# Designing a minibinder against SixA

The starting design is an 89-residue minibinder set against SixA, a bacterial phosphohistidine phosphatase.

Target sequence: MLLYLVRHGEAKREDEDPERGLTDNGLRNARRMGEFLSFMDTQFDVIIHSTKKRAAQTAQVFTESIRPKKGIGEEQGLAPNDDPAPWVERINAMDEDTAIVGHLPFLDRLLGLLVLGDADRRIVDFKAAGAICLKPAGSGRWLIVWALGPEVIW

Starting design: MDEAARRELERLVRELQRVLRENGIEADLEFFEMKDEDGISFGLALYLDDEQFGSADPEVRARVKDIVMKIIRILNRGAREEQRRRRRR

Co-folded model of the target and the binder:
């Protein structure tokens, strides 16, 4: 099983859009990242996203290029300030290639738990529309296979 | 990962570093070796300076993207082969 952690694309300010959907730039960058990953032998069985509009839009745009075998799912517990620990348990019980579209600081804390067992350690700098691929290392720990910023879409 | 794939990966990383340096593009590039129960594997973290990369010649940007694509394909293939071996156990 491979795990992909994805930060949503650039979102509108709340005073511009109360639901904080993606900007035009955020949609373009998310689309370009999806296209880039589709040519890298990147495969998802499922894409899971938070309940926030910006995460849902990013996940939907990825499906234009990468067709998840089991589709897209919306899940609770992935909001920016949610506790990542329950998701560590779920991830270690999964056996399908999964992309999770979410937010900072949640993704930083989740990554720290998966790789180092410490939610307060920052490992890499998640950029909007950036992605990280992880593989299991045994004993509930994970290793980074690659981490890319959105710059590859220039 | 087999020896030929390892050598190609190392060659590609060196080429990427050379292209970035020759074109004045600051990068946070970490190419790291990991040991686990199945042996040695490799990973890459790459972040480019947005302004420097964005202002580079289009041919340089395309070359960098091409090298990164090749590296990621090798890494993905290696990780999937490792997963297949674990399932056969």
């Amino acid at each position: 099983m491979l795990l992909y952690l994805v930060r949503h694309g650039e979102a509108k300010r709340e005073d511009e859009d109360p639901e904080r959907g993606l900007t035009d730039n955020g949609l373009r960058n998310a689309r370009r990242m999806g296209e880039f990953l589709s040519f890298m032998d990147t495969q998802f069985d499922v894409i899971i996203h938070s309940t926030k509009k910006r995460a849902a839009q990013t996940a939907q745009v990825f499906t234009e290029s990468i067709r998840p075998k089991k589709g897209i799912g919306e899940e609770q517990g992935l909001a920016p300030n949610d506790d990542p620990a329950p998701w560590v348990e779920r991830i270690n019980a999964m056996d399908e290639d999964t992309a999770i579209v979410g937010h900072l600081p949640f993704l930083d804390r989740l990554l720290g738990l998966l790789v180092l067992g410490d939610a307060d350690r920052r490992i890499v700098d998640f950029k909007a529309a950036g992605a990280i691929c992880l593989k299991p290392a045994g004993s509930g720990r994970w290793l980074i296979v690659w981490a890319l910023g959105p710059e590859v879409i220039w | 990962m087999d020896e030929a794939a390892r050598r190609e990966l190392e060659r590609l990383v060196r080429e990427l570093q050379r292209v970035l340096r020759e074109n004045g593009i600051e990068a946070d590039l970490e190419f790291f070796e990991m040991k686990d129960e199945d042996g040695i594997s490799f990973g890459l973290a790459l972040y480019l300076d947005d302004e420097q990369f964005g202002s580079a010649d289009p041919e340089v940007r395309a070359r960098v993207k091409d090298i990164v694509m090749k590296i990621i394909r090798i890494l993905n293939r290696g990780a999937r082969e490792e997963q297949r071996r674990r399932r056969r156990r």

The binder's second strand pairs with the target strand carrying V145 and A147. Its first strand lies by target L143 and I144, its second helix meets target E151, and its third helix crosses target M40 and W146.

All structures and outcomes here are a model's predictions, and none comes from an experiment. Each mutant is built on, and compared with, the working design, the best so far. Swaps are always in the binder, and target residues are marked as such.

## The paired strand and third helix

Problem: Binder L46 makes backbone hydrogen bonds with target A147, and R80 grazes target L2. What follows from L to V at position 46 and R to Q at position 80?

Solution: The modelled interaction gets weaker. V46 keeps the pairing and touches target L148, but binder L48 loses its backbone bond to target E151. Branched valine may shift the neighboring strand residues.

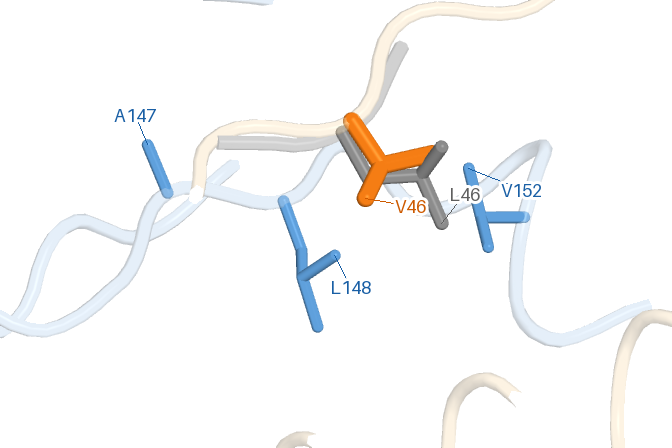
L to V at position 46 near target A147, L148 and V152, with the old side chain gray, the new one orange and the target blue. In every panel, a dashed line is a polar contact in that particular model; the text follows the consensus of the predictions, so the two can differ.

Problem: Binder F42 and A45 only brush the target strand, while Q83 contacts target M1 and L2. How do F to Y at position 42, A to I at position 45 and Q to E at position 83 fare?

Solution: Predicted affinity increases, and all three swaps enter the working design. I45 reaches target V124, I144 and A147, Y42 stays peripheral, and E83 keeps its hydrogen bond to target M1's backbone. Filling a hydrophobic patch with isoleucine is a plausible reason, though no swap is isolated.

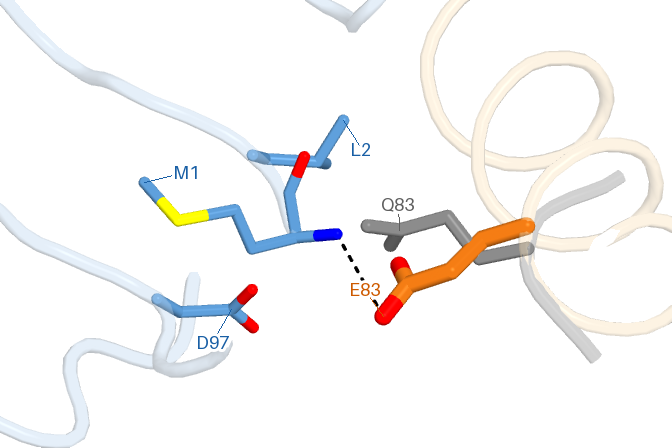
Q to E at position 83, with target M1, L2 and D97.

Problem: Binder Y47 spreads over target D125, K127 and A147 to G149; K65 contacts target I153 and W154; and M69 meets target F36, F39 and M40. What about Y to T at position 47, K to V at position 65 and M to V at position 69?

Solution: This is a far poorer predicted binder. V69 keeps its partners, but T47 and V65 scarcely reach the target, suggesting that both are too short.

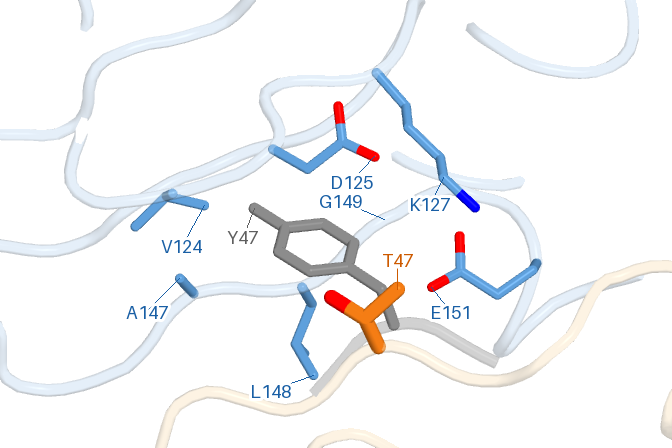
Y to T at position 47, with target D125, K127 and A147 to G149.

Problem: Binder L44 pairs through its backbone with target V145 and A147, and Y47 reaches target D125. What do L to A at position 44 and Y to F at position 47 do?

Solution: Predicted affinity decreases. The pairing survives, but F47 loses target D125 and binder I45 loses target I144. Either the missing hydroxyl or reduced bulk at 44 could be responsible.

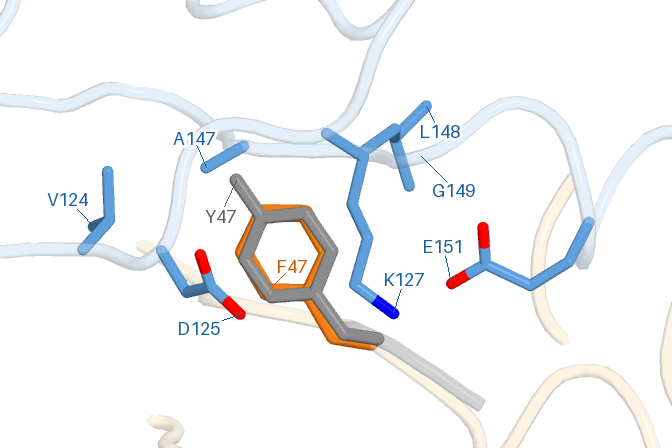
Y to F at position 47, with target D125, K127 and A147 to G149.

Problem: Binder K65 hydrogen-bonds to target W154's backbone, and A79 sits against target L2 and V145. How does a mutant with K to L at position 65 and A to L at position 79 compare?

Solution: The pair is predicted to be deleterious. L65 trades the target's tail for target F36. L79 adds target K135, but binder R80 loses its salt bridge to target D97, perhaps because leucine crowds the helix.

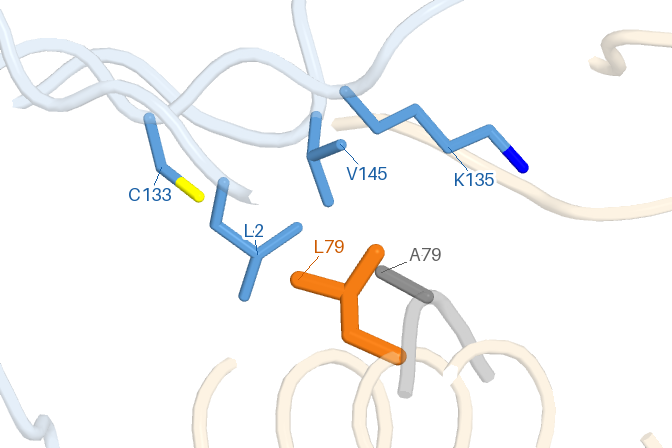
A to L at position 79, with target L2, K135 and V145.

## Around the central strand

Problem: Binder Y42 and L75 skim target V145, while F53 rests on target E151, V152 and W154. What comes of Y to F at position 42, F to Y at position 53 and L to M at position 75?

Solution: They are predicted to be neutral, so the working design stands. Y53 hydrogen-bonds to target V152's backbone and M75 settles against target V145, but binder R80 loses its salt bridge. Gains and losses may cancel.

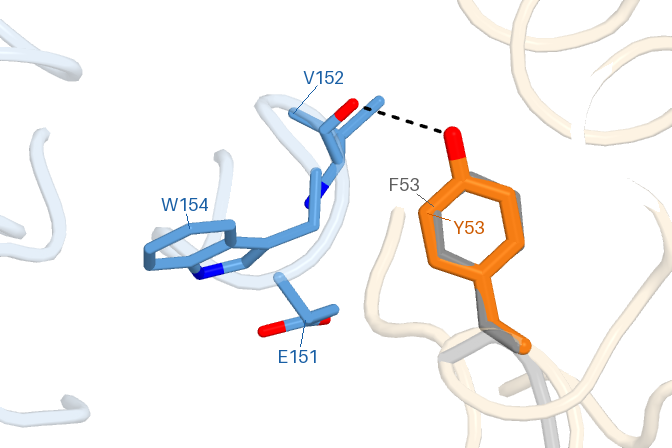
F to Y at position 53, with target E151, V152 and W154.

Problem: Binder S41 hydrogen-bonds to target K135, and G43 lies near target I144 and V145. What happens with S to W at position 41 and G to M at position 43?

Solution: The modelled interaction gets much weaker. W41 touches target K135 and L143 without the hydrogen bond. M43 contacts target I144 while binder F32 and I45 lose it, so the added bulk probably displaces existing packing.

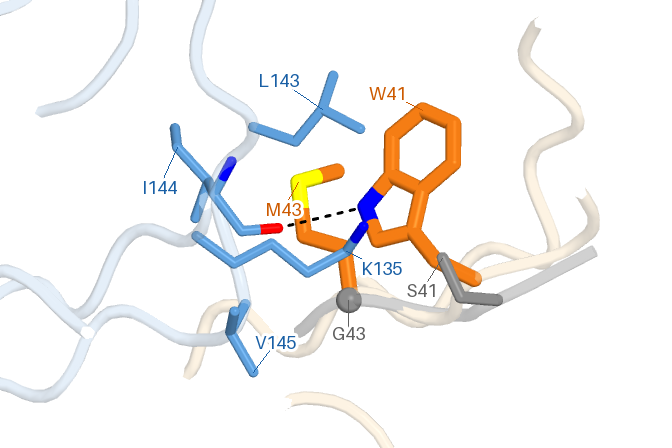
S to W at position 41 and G to M at position 43, with target K135 and L143 to V145.

Problem: Binder S41 bonds to target K135, L44 pairs with the target strand, and I72 nestles among target M40, W146 and L148. What is the effect of S to D at position 41, L to S at position 44 and I to M at position 72?

Solution: The mutant is a poorer predicted binder, although D41 forms a salt bridge with target K135. S44 keeps the pairing, but M72 loses target L148. Looser hydrophobic packing may contribute.

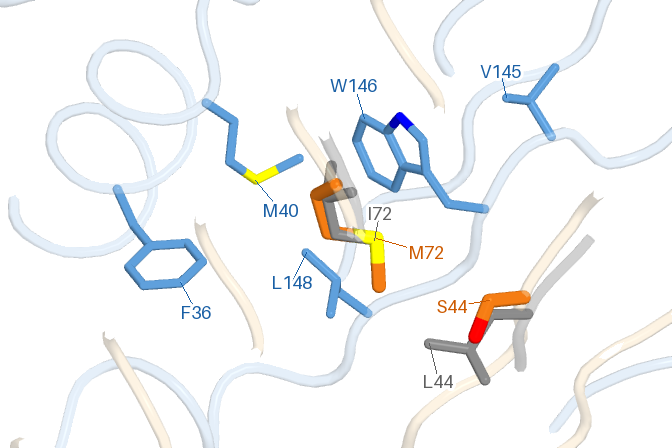
I to M at position 72 and L to S at position 44, with target M40, V145, W146 and L148.

Problem: Binder M34 covers target L143 and I144, while L46 and I72 both touch target L148. Where do M to G at position 34, L to T at position 46 and I to T at position 72 lead?

Solution: Predicted affinity decreases sharply. G34 has no lasting contact, T46 loses the pairing with target A147, and neither threonine holds target L148. These smaller residues probably leave hydrophobic surface uncovered.

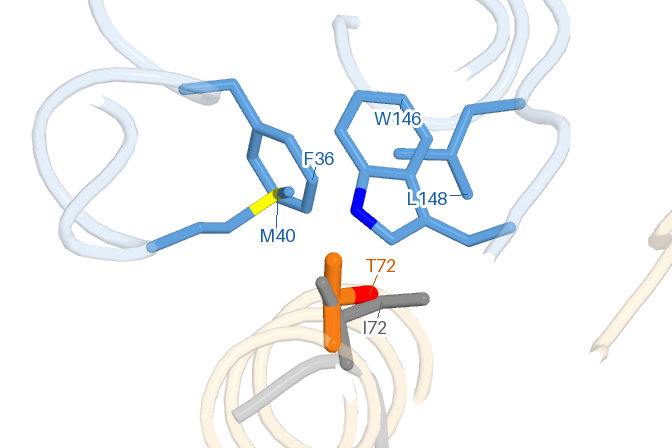
I to T at position 72, with target F36, M40, W146 and L148.

Problem: Binder Q17 makes no lasting target contact, L44 pairs with target V145 and A147, and F53 lies on the target's tail. What about Q to R at position 17, L to F at position 44 and F to P at position 53?

Solution: Predicted affinity is about unchanged, and the swaps are not kept. F44 preserves the pairing, while neither R17 nor P53 engages the target. The ring at 53 therefore seems dispensable.

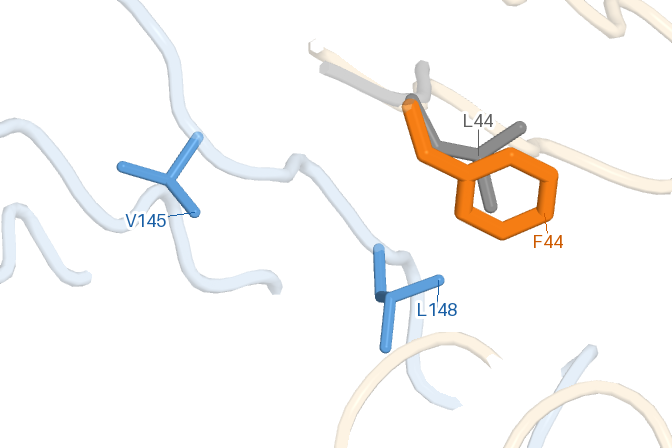
L to F at position 44, with target V145 and L148.

Problem: Binder M34 contacts target L143 and I144, and L46 contacts target A147 and L148. How do M to S at position 34 and L to K at position 46 fare?

Solution: They are predicted to be strongly deleterious. S34 only grazes target L143, and K46 loses both pairing and packing. A charge likely suits this hydrophobic site poorly.

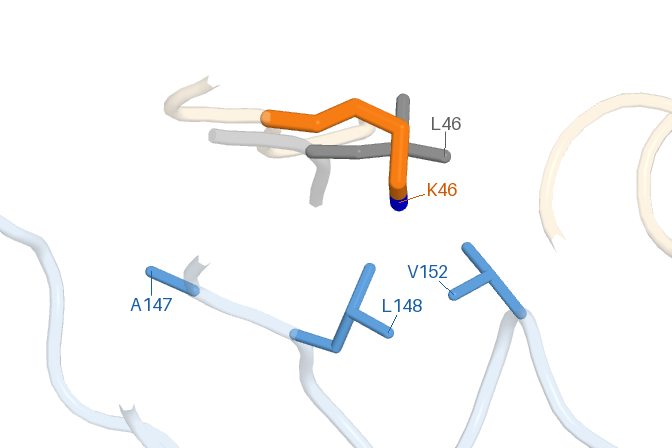
L to K at position 46, with target A147, L148 and V152.

## Near the target's K135 and K127

Problem: Binder F32 leans on target I144, and E82 forms a salt bridge with target K135. What follows from F to L at position 32 and E to S at position 82?

Solution: The modelled interaction gets stronger, and both swaps join the working design. L32 retains target I144, and S82 hydrogen-bonds to target K135. Binder D36 and E37 now reach target L143 and A137, respectively, so smaller side chains may let their loop settle closer.

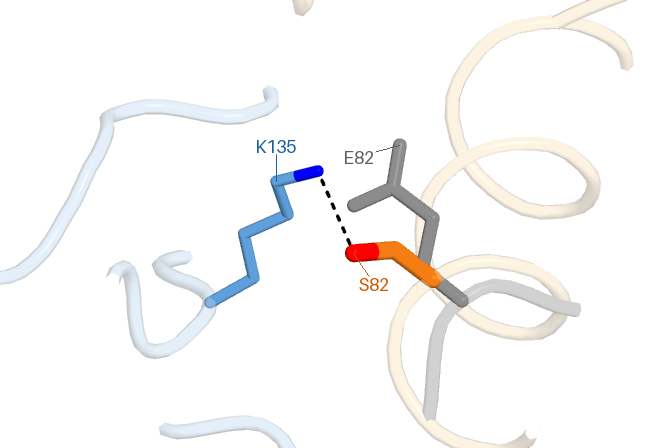
E to S at position 82, with target K135.

Problem: Binder S41 hydrogen-bonds to target K135, and R86 lies against target P136. What do S to D at position 41 and R to N at position 86 do?

Solution: Predicted affinity decreases. D41 makes a salt bridge with target K135, but N86 hardly reaches target P136, and the loop's contacts with target L143 and A137 disappear. Those losses may outweigh the charge pair.

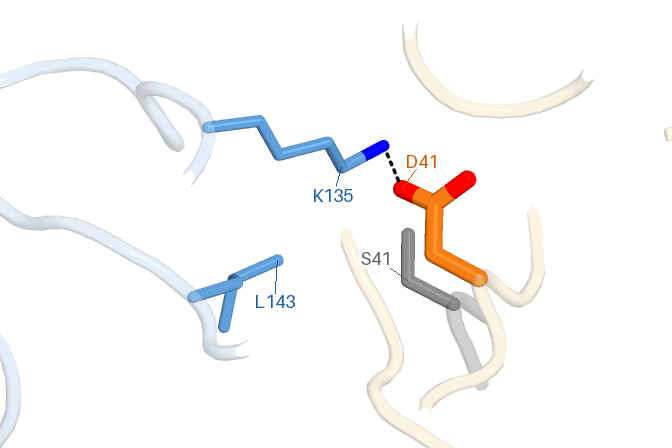
S to D at position 41, with target K135 and L143.

Problem: Binder E37 touches target A137, S41 bonds to target K135, and Y47 spans target V124 through to the paired strand. What comes of E to L at position 37, S to Y at position 41 and Y to Q at position 47?

Solution: The result is a poorer predicted binder. L37 disengages, Y41 gives up the hydrogen bond, and Q47 packs only against target D125. Lost coverage at 47 is one likely contributor.

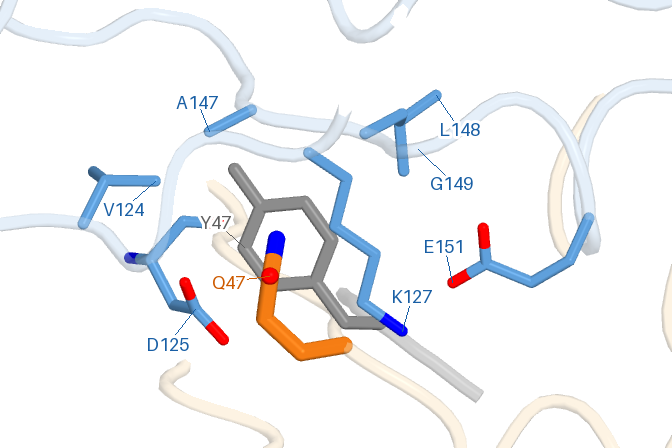
Y to Q at position 47, with target V124, D125, K127 and L148.

Problem: Binder M34 rests on target L143, and Y47's partners include target D125, K127 and L148. How do M to Q at position 34 and Y to L at position 47 compare?

Solution: They are predicted to be neutral and are not carried forward. Q34 keeps target L143 and adds a hydrogen bond to target I144's backbone, while L47 retains target D125, K127 and L148. The new bond may offset leucine's smaller footprint.

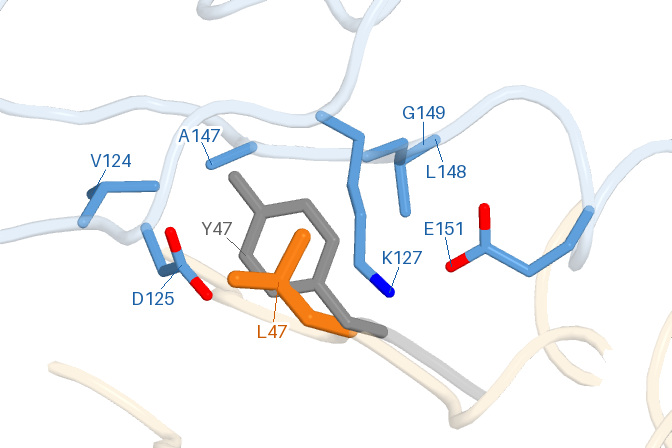
Y to L at position 47, with target D125, K127 and L148.

## What SixA wants from a binder

The best design overall carries L32, Y42, I45, S82 and E83. It is a far better predicted binder than the start, with a confidently modelled interface.

Final design: MDEAARRELERLVRELQRVLRENGIEADLEFLEMKDEDGISYGLILYLDDEQFGSADPEVRARVKDIVMKIIRILNRGARESERRRRRR

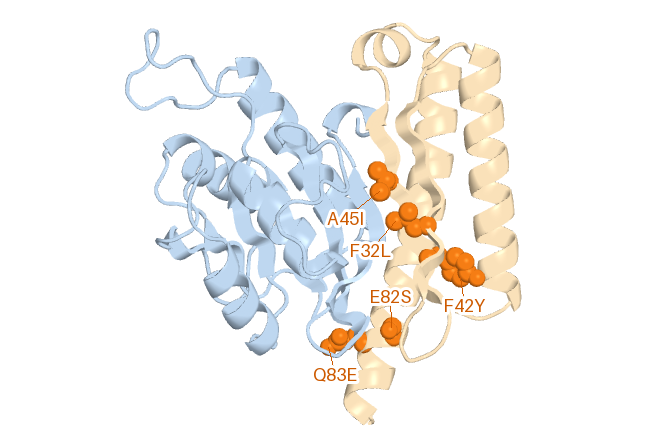
The final complex, with the target pale blue, the binder pale orange and side chains that differ from the start as orange spheres.

Since swaps come in groups, single-position preferences are inferences. The predictions favor backbone pairing from binder positions 44 and 46 to target V145 and A147, backed by a large hydrophobe at 44, isoleucine at 45 and leucine at 46. Position 47 suits tyrosine, with leucine tolerated alongside Q34, and 34 needs enough length to reach target L143.

On the third helix, they favor I72 against target M40, W146 and L148, K65 toward target W154, and small A79. Near target K135, serines at 41 and 82 serve well, and added salt bridges do not guarantee a gain. Position 53 looks permissive.

The predictions argue against bulk at 41 and 43, aspartate at 41, small residues at 34 and 44, polar or charged residues at 46, and threonine at 47 or 72.